Mutations at the interface of an antibody Fv with a Stahlbacteria nucleotidyltransferase domain

Target sequence, from a polymerase beta nucleotidyltransferase domain-containing protein of unclassified Candidatus Stahlbacteria: MKELDKIKREIIETSQSYKPREIWLFGSLLEDFDKARDIDIGISGVDKDFFRLAGRLIGVLKKYGKKVDVIPLDWLWEKEVFMKEVRKGIRLYG

Starting Fv: VH: EVKLVESGGGLVKPGGSLKLSCAASGFTIDDYFISWVRQTADKRLEWVASIDVKGIEIYSGSVKGRFTISRDIARNILYLQMSSLRSEDTAMYYCARYEIEDGGFHHWGQGTLVTVSS VL: DVVVTQTPLSLPVSLGDQASISCRSSEVSPHSDDDDSIEWYLQKPGQSPKLLIYKTSNLAPGVPDRFSGSGSGTDFTLKISRVEAEDLGVYYCFDTLTIQFKFGGGTKLEIK

Structure prediction before any mutation:
Amino acid sequence: MKELDKIKREIIETSQSYKPREIWLFGSLLEDFDKARDIDIGISGVDKDFFRLAGRLIGVLKKYGKKVDVIPLDWLWEKEVFMKEVRKGIRLYG
Amino acid sequence: EVKLVESGGGLVKPGGSLKLSCAASGFTIDDYFISWVRQTADKRLEWVASIDVKGIEIYSGSVKGRFTISRDIARNILYLQMSSLRSEDTAMYYCARYEIEDGGFHHWGQGTLVTVSS
Amino acid sequence: DVVVTQTPLSLPVSLGDQASISCRSSEVSPHSDDDDSIEWYLQKPGQSPKLLIYKTSNLAPGVPDRFSGSGSGTDFTLKISRVEAEDLGVYYCFDTLTIQFKFGGGTKLEIK
């Protein structure tokens, strides 16, 4: 899917100035792009300006008609089950 | 029309517990970053807790370990379970919806008063 | 850890005056030259807080253009070009730099 490749590139380009440790794309977008309702992004290593980065990602990606969820991976409390889901995805950066 | 209506406030003794509710309408509660913000008698505002779209809970240091934010998506209600209450928890408690993309709490409830007193 | 300091605590004015309120954060963004982390709120007596400005300088819907916000680094300012009676109340800045969100202590705008 050419749109998925564009999404991956836009995530990296928008995020790189924040010097993240890792960026993950995960969830149903990777299984069935056309049916997926969400773009799920996990980011680690951005403990300052995270909400600014999240807002910029939402703004850039909303043109794809999907809900953009940006997850601060460093802040997960009781995170082991959730991180298994993230790790099924694609590491875009780090 | 977005509306947020808090309830469950009241008078409680130190060490006690109280559960606040925020009934939301005009939007689906799990689509937004939603927070509790409190205001003490000296008019200071303090962020208390938030829950994000995936259910990740975030707490201020002053309440972590004592308060639990949660939601009932089917009923479209946000909760704040407060335990081990102290006199400094006395405040007006607001439910507010944060807009991640634009920034800011664009929608606030009217608040519910919690008084912790002997 | 982040401390947000507002000055002054009380700002007496006459109607029609220009007003200026300062907000200072103890930390600066290490990752961006763009300082969009400050929001401003007004609380009128008996009401909930209302958003005035987001991303440092953008007016919230319905906010008159006599309000403006600016700043960078650690120093941010809210200005009112001509104070009207409906502008009286307590102003708060709010910093979203870290997950531990911090409000300033408030500035009461009141008649001399």

The site centers on a target helix that presents nonpolar F51, A54 and I58 alongside basic R52, R56 and K62. The heavy chain (HC) contacts this helix, K67, an acidic cluster (D38, D40, D69) and a nonpolar patch (I71, L76, F82). The light chain (LC) also meets the helix, along with Y18, W75 and loop residues K48 and D49. Binder residues always carry HC or LC, target residues do not, and numbering is sequential along each chain. All structures here are computed, so every effect on binding is a prediction rather than a measurement.

Mutant 1. LC F101W enlarges a CDR-L3 aromatic that rests against target F51. Predicted binding is much stronger than in the starting design, making this the current lead. The tryptophan keeps the same partner, and its broader ring probably fills the space better. Elsewhere, HC D31 gains a salt bridge to K67 and HC I56 reaches I71, while LC D34 loses its bonds to R52 and R56.

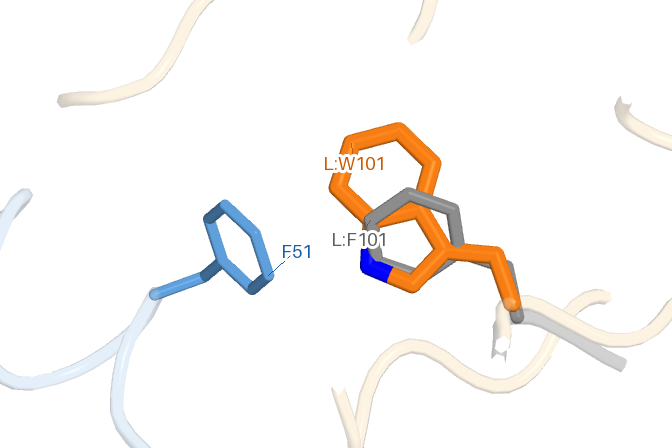
LC F101W beside target F51, with the old side chain gray, the new one orange and the target residue blue. In every panel, a dashed line is a polar contact in that particular model; the description keeps to bonds found in a majority of the models.

Mutant 2. HC I58F replaces a CDR-H2 residue lying against W75, and LC S32P alters a CDR-L1 position with no stable target contact. Computed binding goes up, and both mutations are kept. HC F58 now lies against P72, while LC P32 still has no regular partner. Aromatic packing on proline or a stiffer CDR-L1 could account for the gain, but the two are not separated.

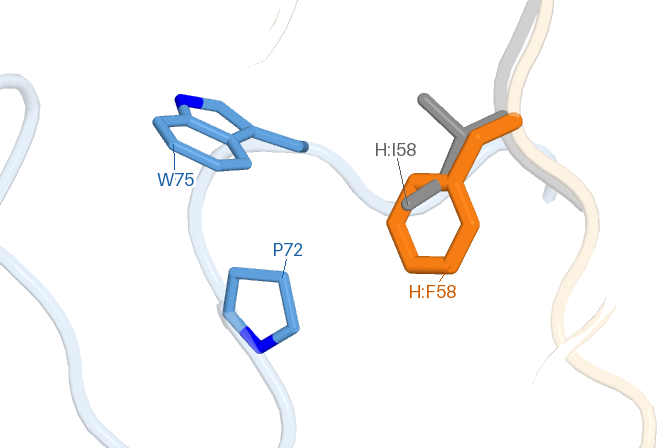
HC I58F with target P72 and W75.

Mutant 3. HC F33Y and LC I99T add hydroxyls at positions touching F51, the latter also touching W75. HC E101D shortens a CDR-H3 side chain that runs along target I58 and G59 and pairs with K62. The result is a large predicted loss. The complex cannot be modeled reliably, so new contacts are unknown. Polarity beside F51 and a shorter reach toward K62 are both plausible causes.

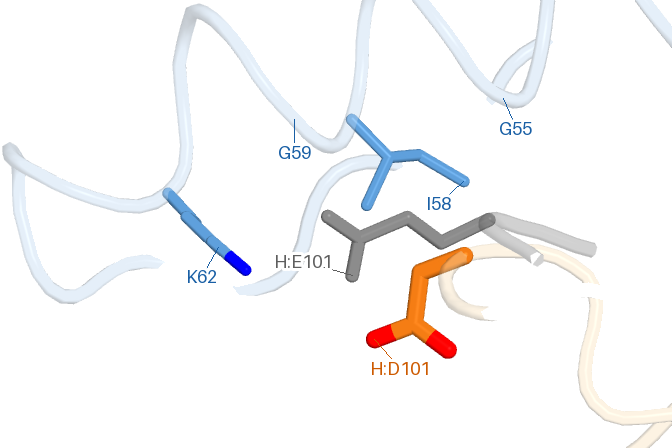
HC E101D with target G55, I58, G59 and K62.

Mutant 4. HC E101D again shortens the partner of K62, now with LC S29F, at a serine hydrogen-bonded to D49, and LC T96Y, at a threonine grazing F51. Computed binding goes down sharply, and the placement of the Fv is uncertain. Its recurrence casts suspicion on HC E101D, although either new ring could crowd the interface.

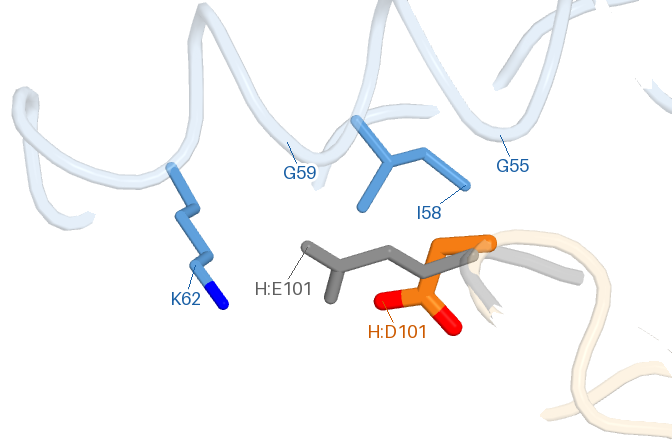
HC E101D overlaid on the current lead's pose, with target G55, I58, G59 and K62.

Mutant 5. HC V53S, LC D36L and LC I99L change, respectively, a valine against D69, an aspartate salt-bridged to R52, and an isoleucine touching F51 and W75. Predicted binding is much weaker. HC S53 hydrogen-bonds to D69, but LC L36 meets R52 without a complementary charge and LC L99 retains only W75. The light-chain losses probably outweigh the new bond.

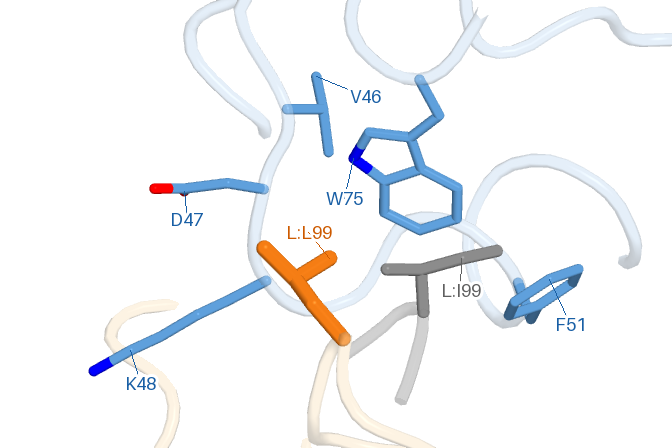
LC I99L with target V46, D47, K48, F51 and W75.

Mutant 6. HC V53S, beside D69, is now combined with HC E57R, at a glutamate that skims W77, and LC D35N, at a position without a lasting contact. There is a predicted gain, and all three mutations enter the current lead. HC S53 hydrogen-bonds to K67 and D69, HC R57 forms a salt bridge with E78, and LC N35 remains unengaged. CDR-H2 appears better matched to the charged surface it faces, though no single mutation can be credited.

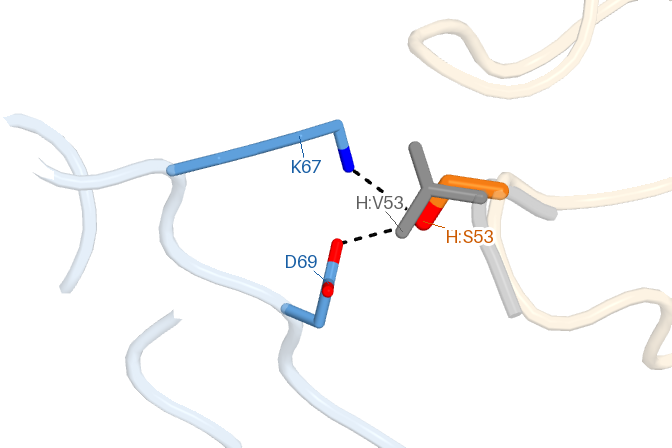
HC V53S with target K67 and D69.

Mutant 7. HC R57I removes the partner of E78, while LC D33E and LC D36E lengthen acids that brush R56 and rest on R52, respectively. Computed binding is essentially unchanged, and the current lead stays. LC E36 forms salt bridges with R52 and R56, LC E33 remains marginal, and HC I57 only grazes W75 and W77. Charge pairing gained on one side may offset that lost on the other.

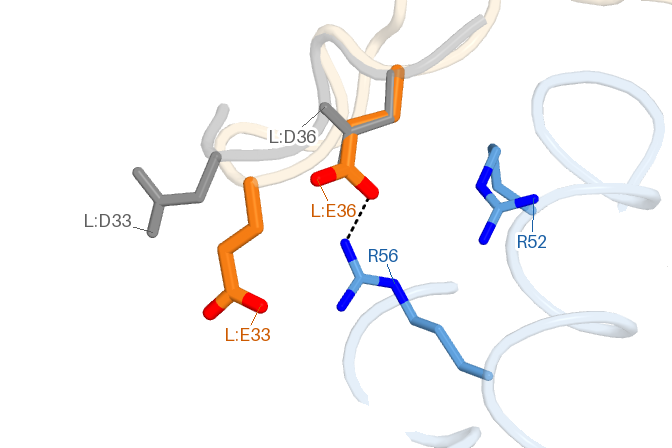
LC D36E and LC D33E with target R52 and R56.

Mutant 8. HC F33S removes a CDR-H1 ring that sits against F51. Predicted binding is weaker. The serine makes no persistent contact with the target, and neighboring interactions with K67 rearrange. Because this mutation is made alone, it supports the inference that covering F51 with a large nonpolar side chain matters here.

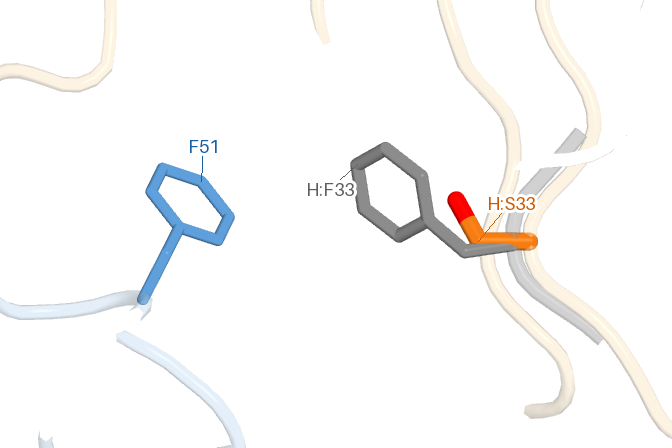
HC F33S with target F51.

Mutant 9. HC E101Y replaces the glutamate that pairs with K62 and makes a backbone hydrogen bond with R52. LC T98L enlarges a residue in slight contact with D47, K48 and F51. A large predicted loss follows. HC Y101 lies along G55, I58 and G59 but has neither polar interaction, and LC L98 leans on K48. Packing seems a poor substitute for the K62 salt bridge, although the leucine may share responsibility.

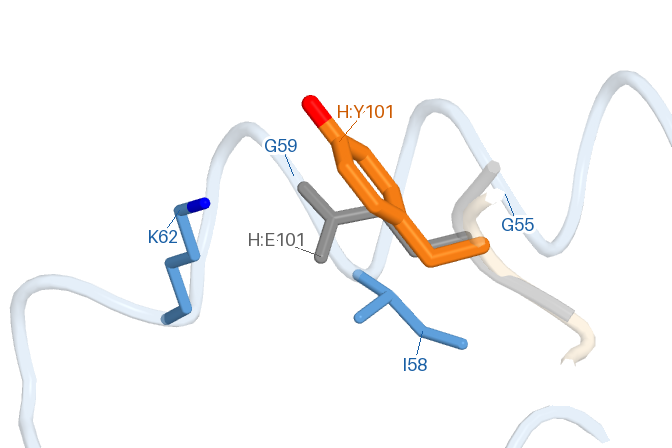
HC E101Y with target G55, I58, G59 and K62.

Mutant 10. LC D34Y replaces an aspartate that hydrogen-bonds to Y18, touches R52 and pairs with R56, but also sits near the like charge of D49. Predicted binding stays about level, so the mutation is not kept. The tyrosine hydrogen-bonds to S17 and R56 and lies against both, as well as Y18. These contacts and relief of the repulsion probably balance the lost salt bridge.

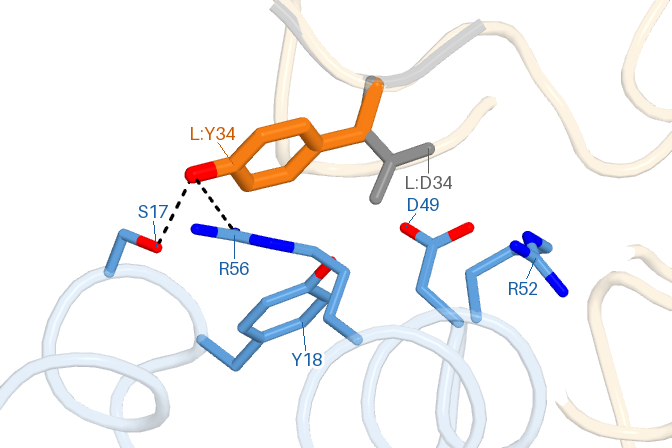
LC D34Y with target S17, Y18, D49, R52 and R56.

Mutant 11. HC D31W puts a bulky ring at a CDR-H1 position touching K67. Computed binding hardly moves, leaving the current lead in place. The tryptophan also touches K67, and HC D30 gains a backbone hydrogen bond there, while HC S53 loses its bond to K67 and HC K54 its salt bridge to D69. The position apparently accepts bulk without benefiting from it.

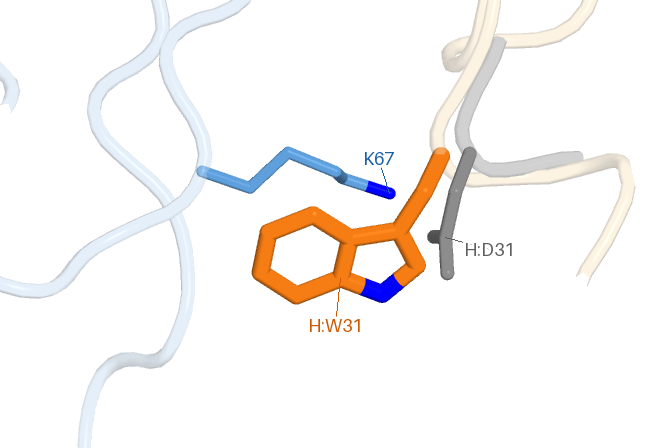
HC D31W with target K67.

Mutant 12. HC I100E introduces a charge where CDR-H3 meets target A54 and I58. LC L97I reshapes a residue that rests on K48 and shares a backbone hydrogen bond with D49. Predicted binding is far weaker. HC E100 keeps target I58 and pairs with K67 but leaves A54, whereas LC I97 preserves its contacts. The likely cost is a carboxylate on a nonpolar helix face, with a possible contribution from altered branching at LC 97.

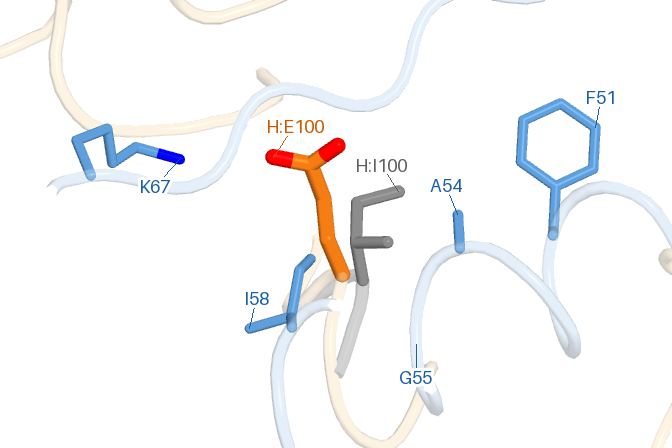
HC I100E with target F51, A54, G55, I58 and K67.

Mutant 13. HC I56M changes the residue seated on I71, L76 and F82, LC L97F the one contacting K48 and D49, and LC W101Y the ring against F51. Computed binding goes down steeply. No dependable arrangement of the complex emerges, so contacts cannot explain the result. Reshaping several fitted nonpolar side chains at once may be more than the interface can accommodate.

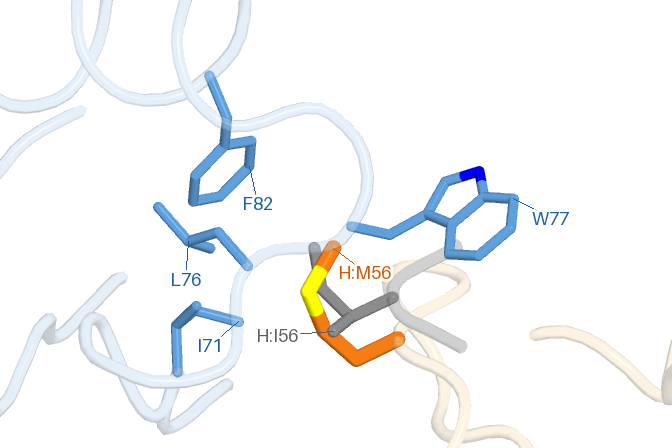
HC I56M with target I71, L76, W77 and F82.

Mutant 14. HC D31V replaces the aspartate touching K67, and LC L97V shortens the leucine on K48 and D49. Together they give a predicted loss. HC V31 has no consistent target contact. LC V97 keeps both partners, but nearby LC H31 shifts from D49 to S17. Either the missing K67 contact or a disturbed fit around D49 could be responsible.

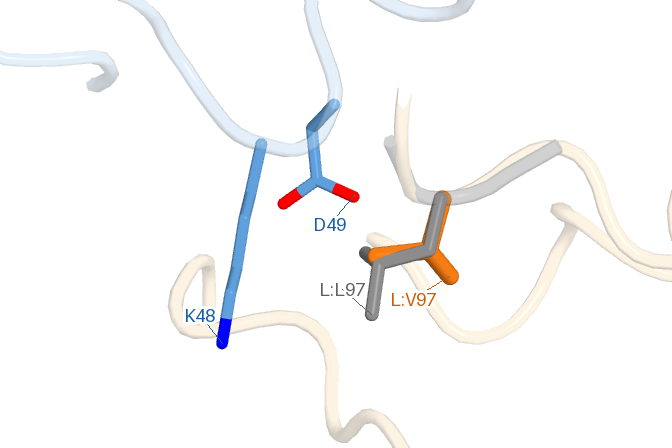
LC L97V with target K48 and D49.

Mutant 15. LC P30V replaces a CDR-L1 proline lying against K48. Predicted binding is weaker. The valine still meets K48 and adds a backbone hydrogen bond to D49, yet LC H31 again leaves D49 for S17, and HC S53 loses its bond to K67. Proline may hold the loop in a shape worth more than the added bond.

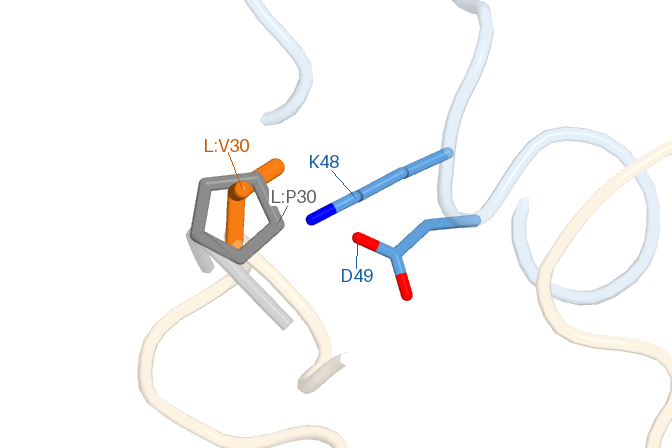
LC P30V with target K48 and D49.

The best design overall is mutant 6, which carries HC V53S, HC E57R, HC I58F, LC S32P, LC D35N and LC F101W. Its predicted binding is much stronger than that of the starting Fv, and its interface is modeled with confidence.

Final Fv: VH: EVKLVESGGGLVKPGGSLKLSCAASGFTIDDYFISWVRQTADKRLEWVASIDSKGIRFYSGSVKGRFTISRDIARNILYLQMSSLRSEDTAMYYCARYEIEDGGFHHWGQGTLVTVSS VL: DVVVTQTPLSLPVSLGDQASISCRSSEVSPHPDDNDSIEWYLQKPGQSPKLLIYKTSNLAPGVPDRFSGSGSGTDFTLKISRVEAEDLGVYYCFDTLTIQWKFGGGTKLEIK

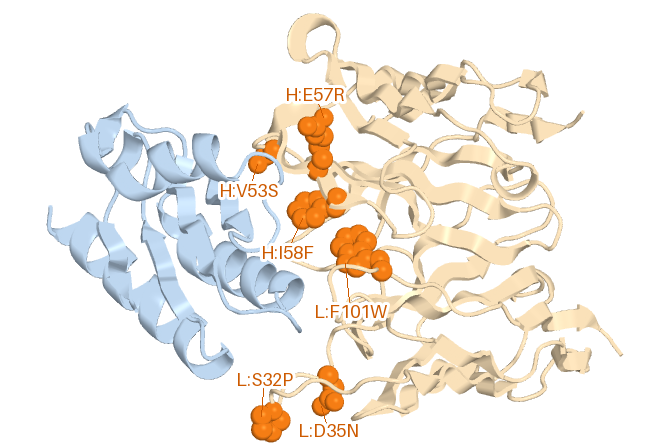
The final complex, with the target pale blue, the binder pale orange and side chains that differ from the start as orange spheres.

The predictions favor a nonpolar center bordered by matched polar groups. The clearest evidence is at target F51, which is best served by tryptophan at LC 101 and phenylalanine at HC 33. Combined mutations suggest keeping isoleucine at HC 100 for A54 and I58, at HC 56 for the I71 patch, and at LC 99 for W75, with phenylalanine at HC 58 against P72. Around this center, the favored design places HC E101 at K62, HC K54 at the acidic cluster, HC S53 at K67 and D69, HC R57 at E78, and an acid at LC 36 near R52. Along K48 and D49, the models prefer proline at LC 30 and, less certainly, leucine at LC 97.

HC 31 and LC 34 accept aromatics with no predicted gain. The changes to avoid, on these predictions, are small or polar replacements against F51, a charge at HC 100, a shorter or uncharged side chain at HC 101, and mutations that draw LC H31 away from D49.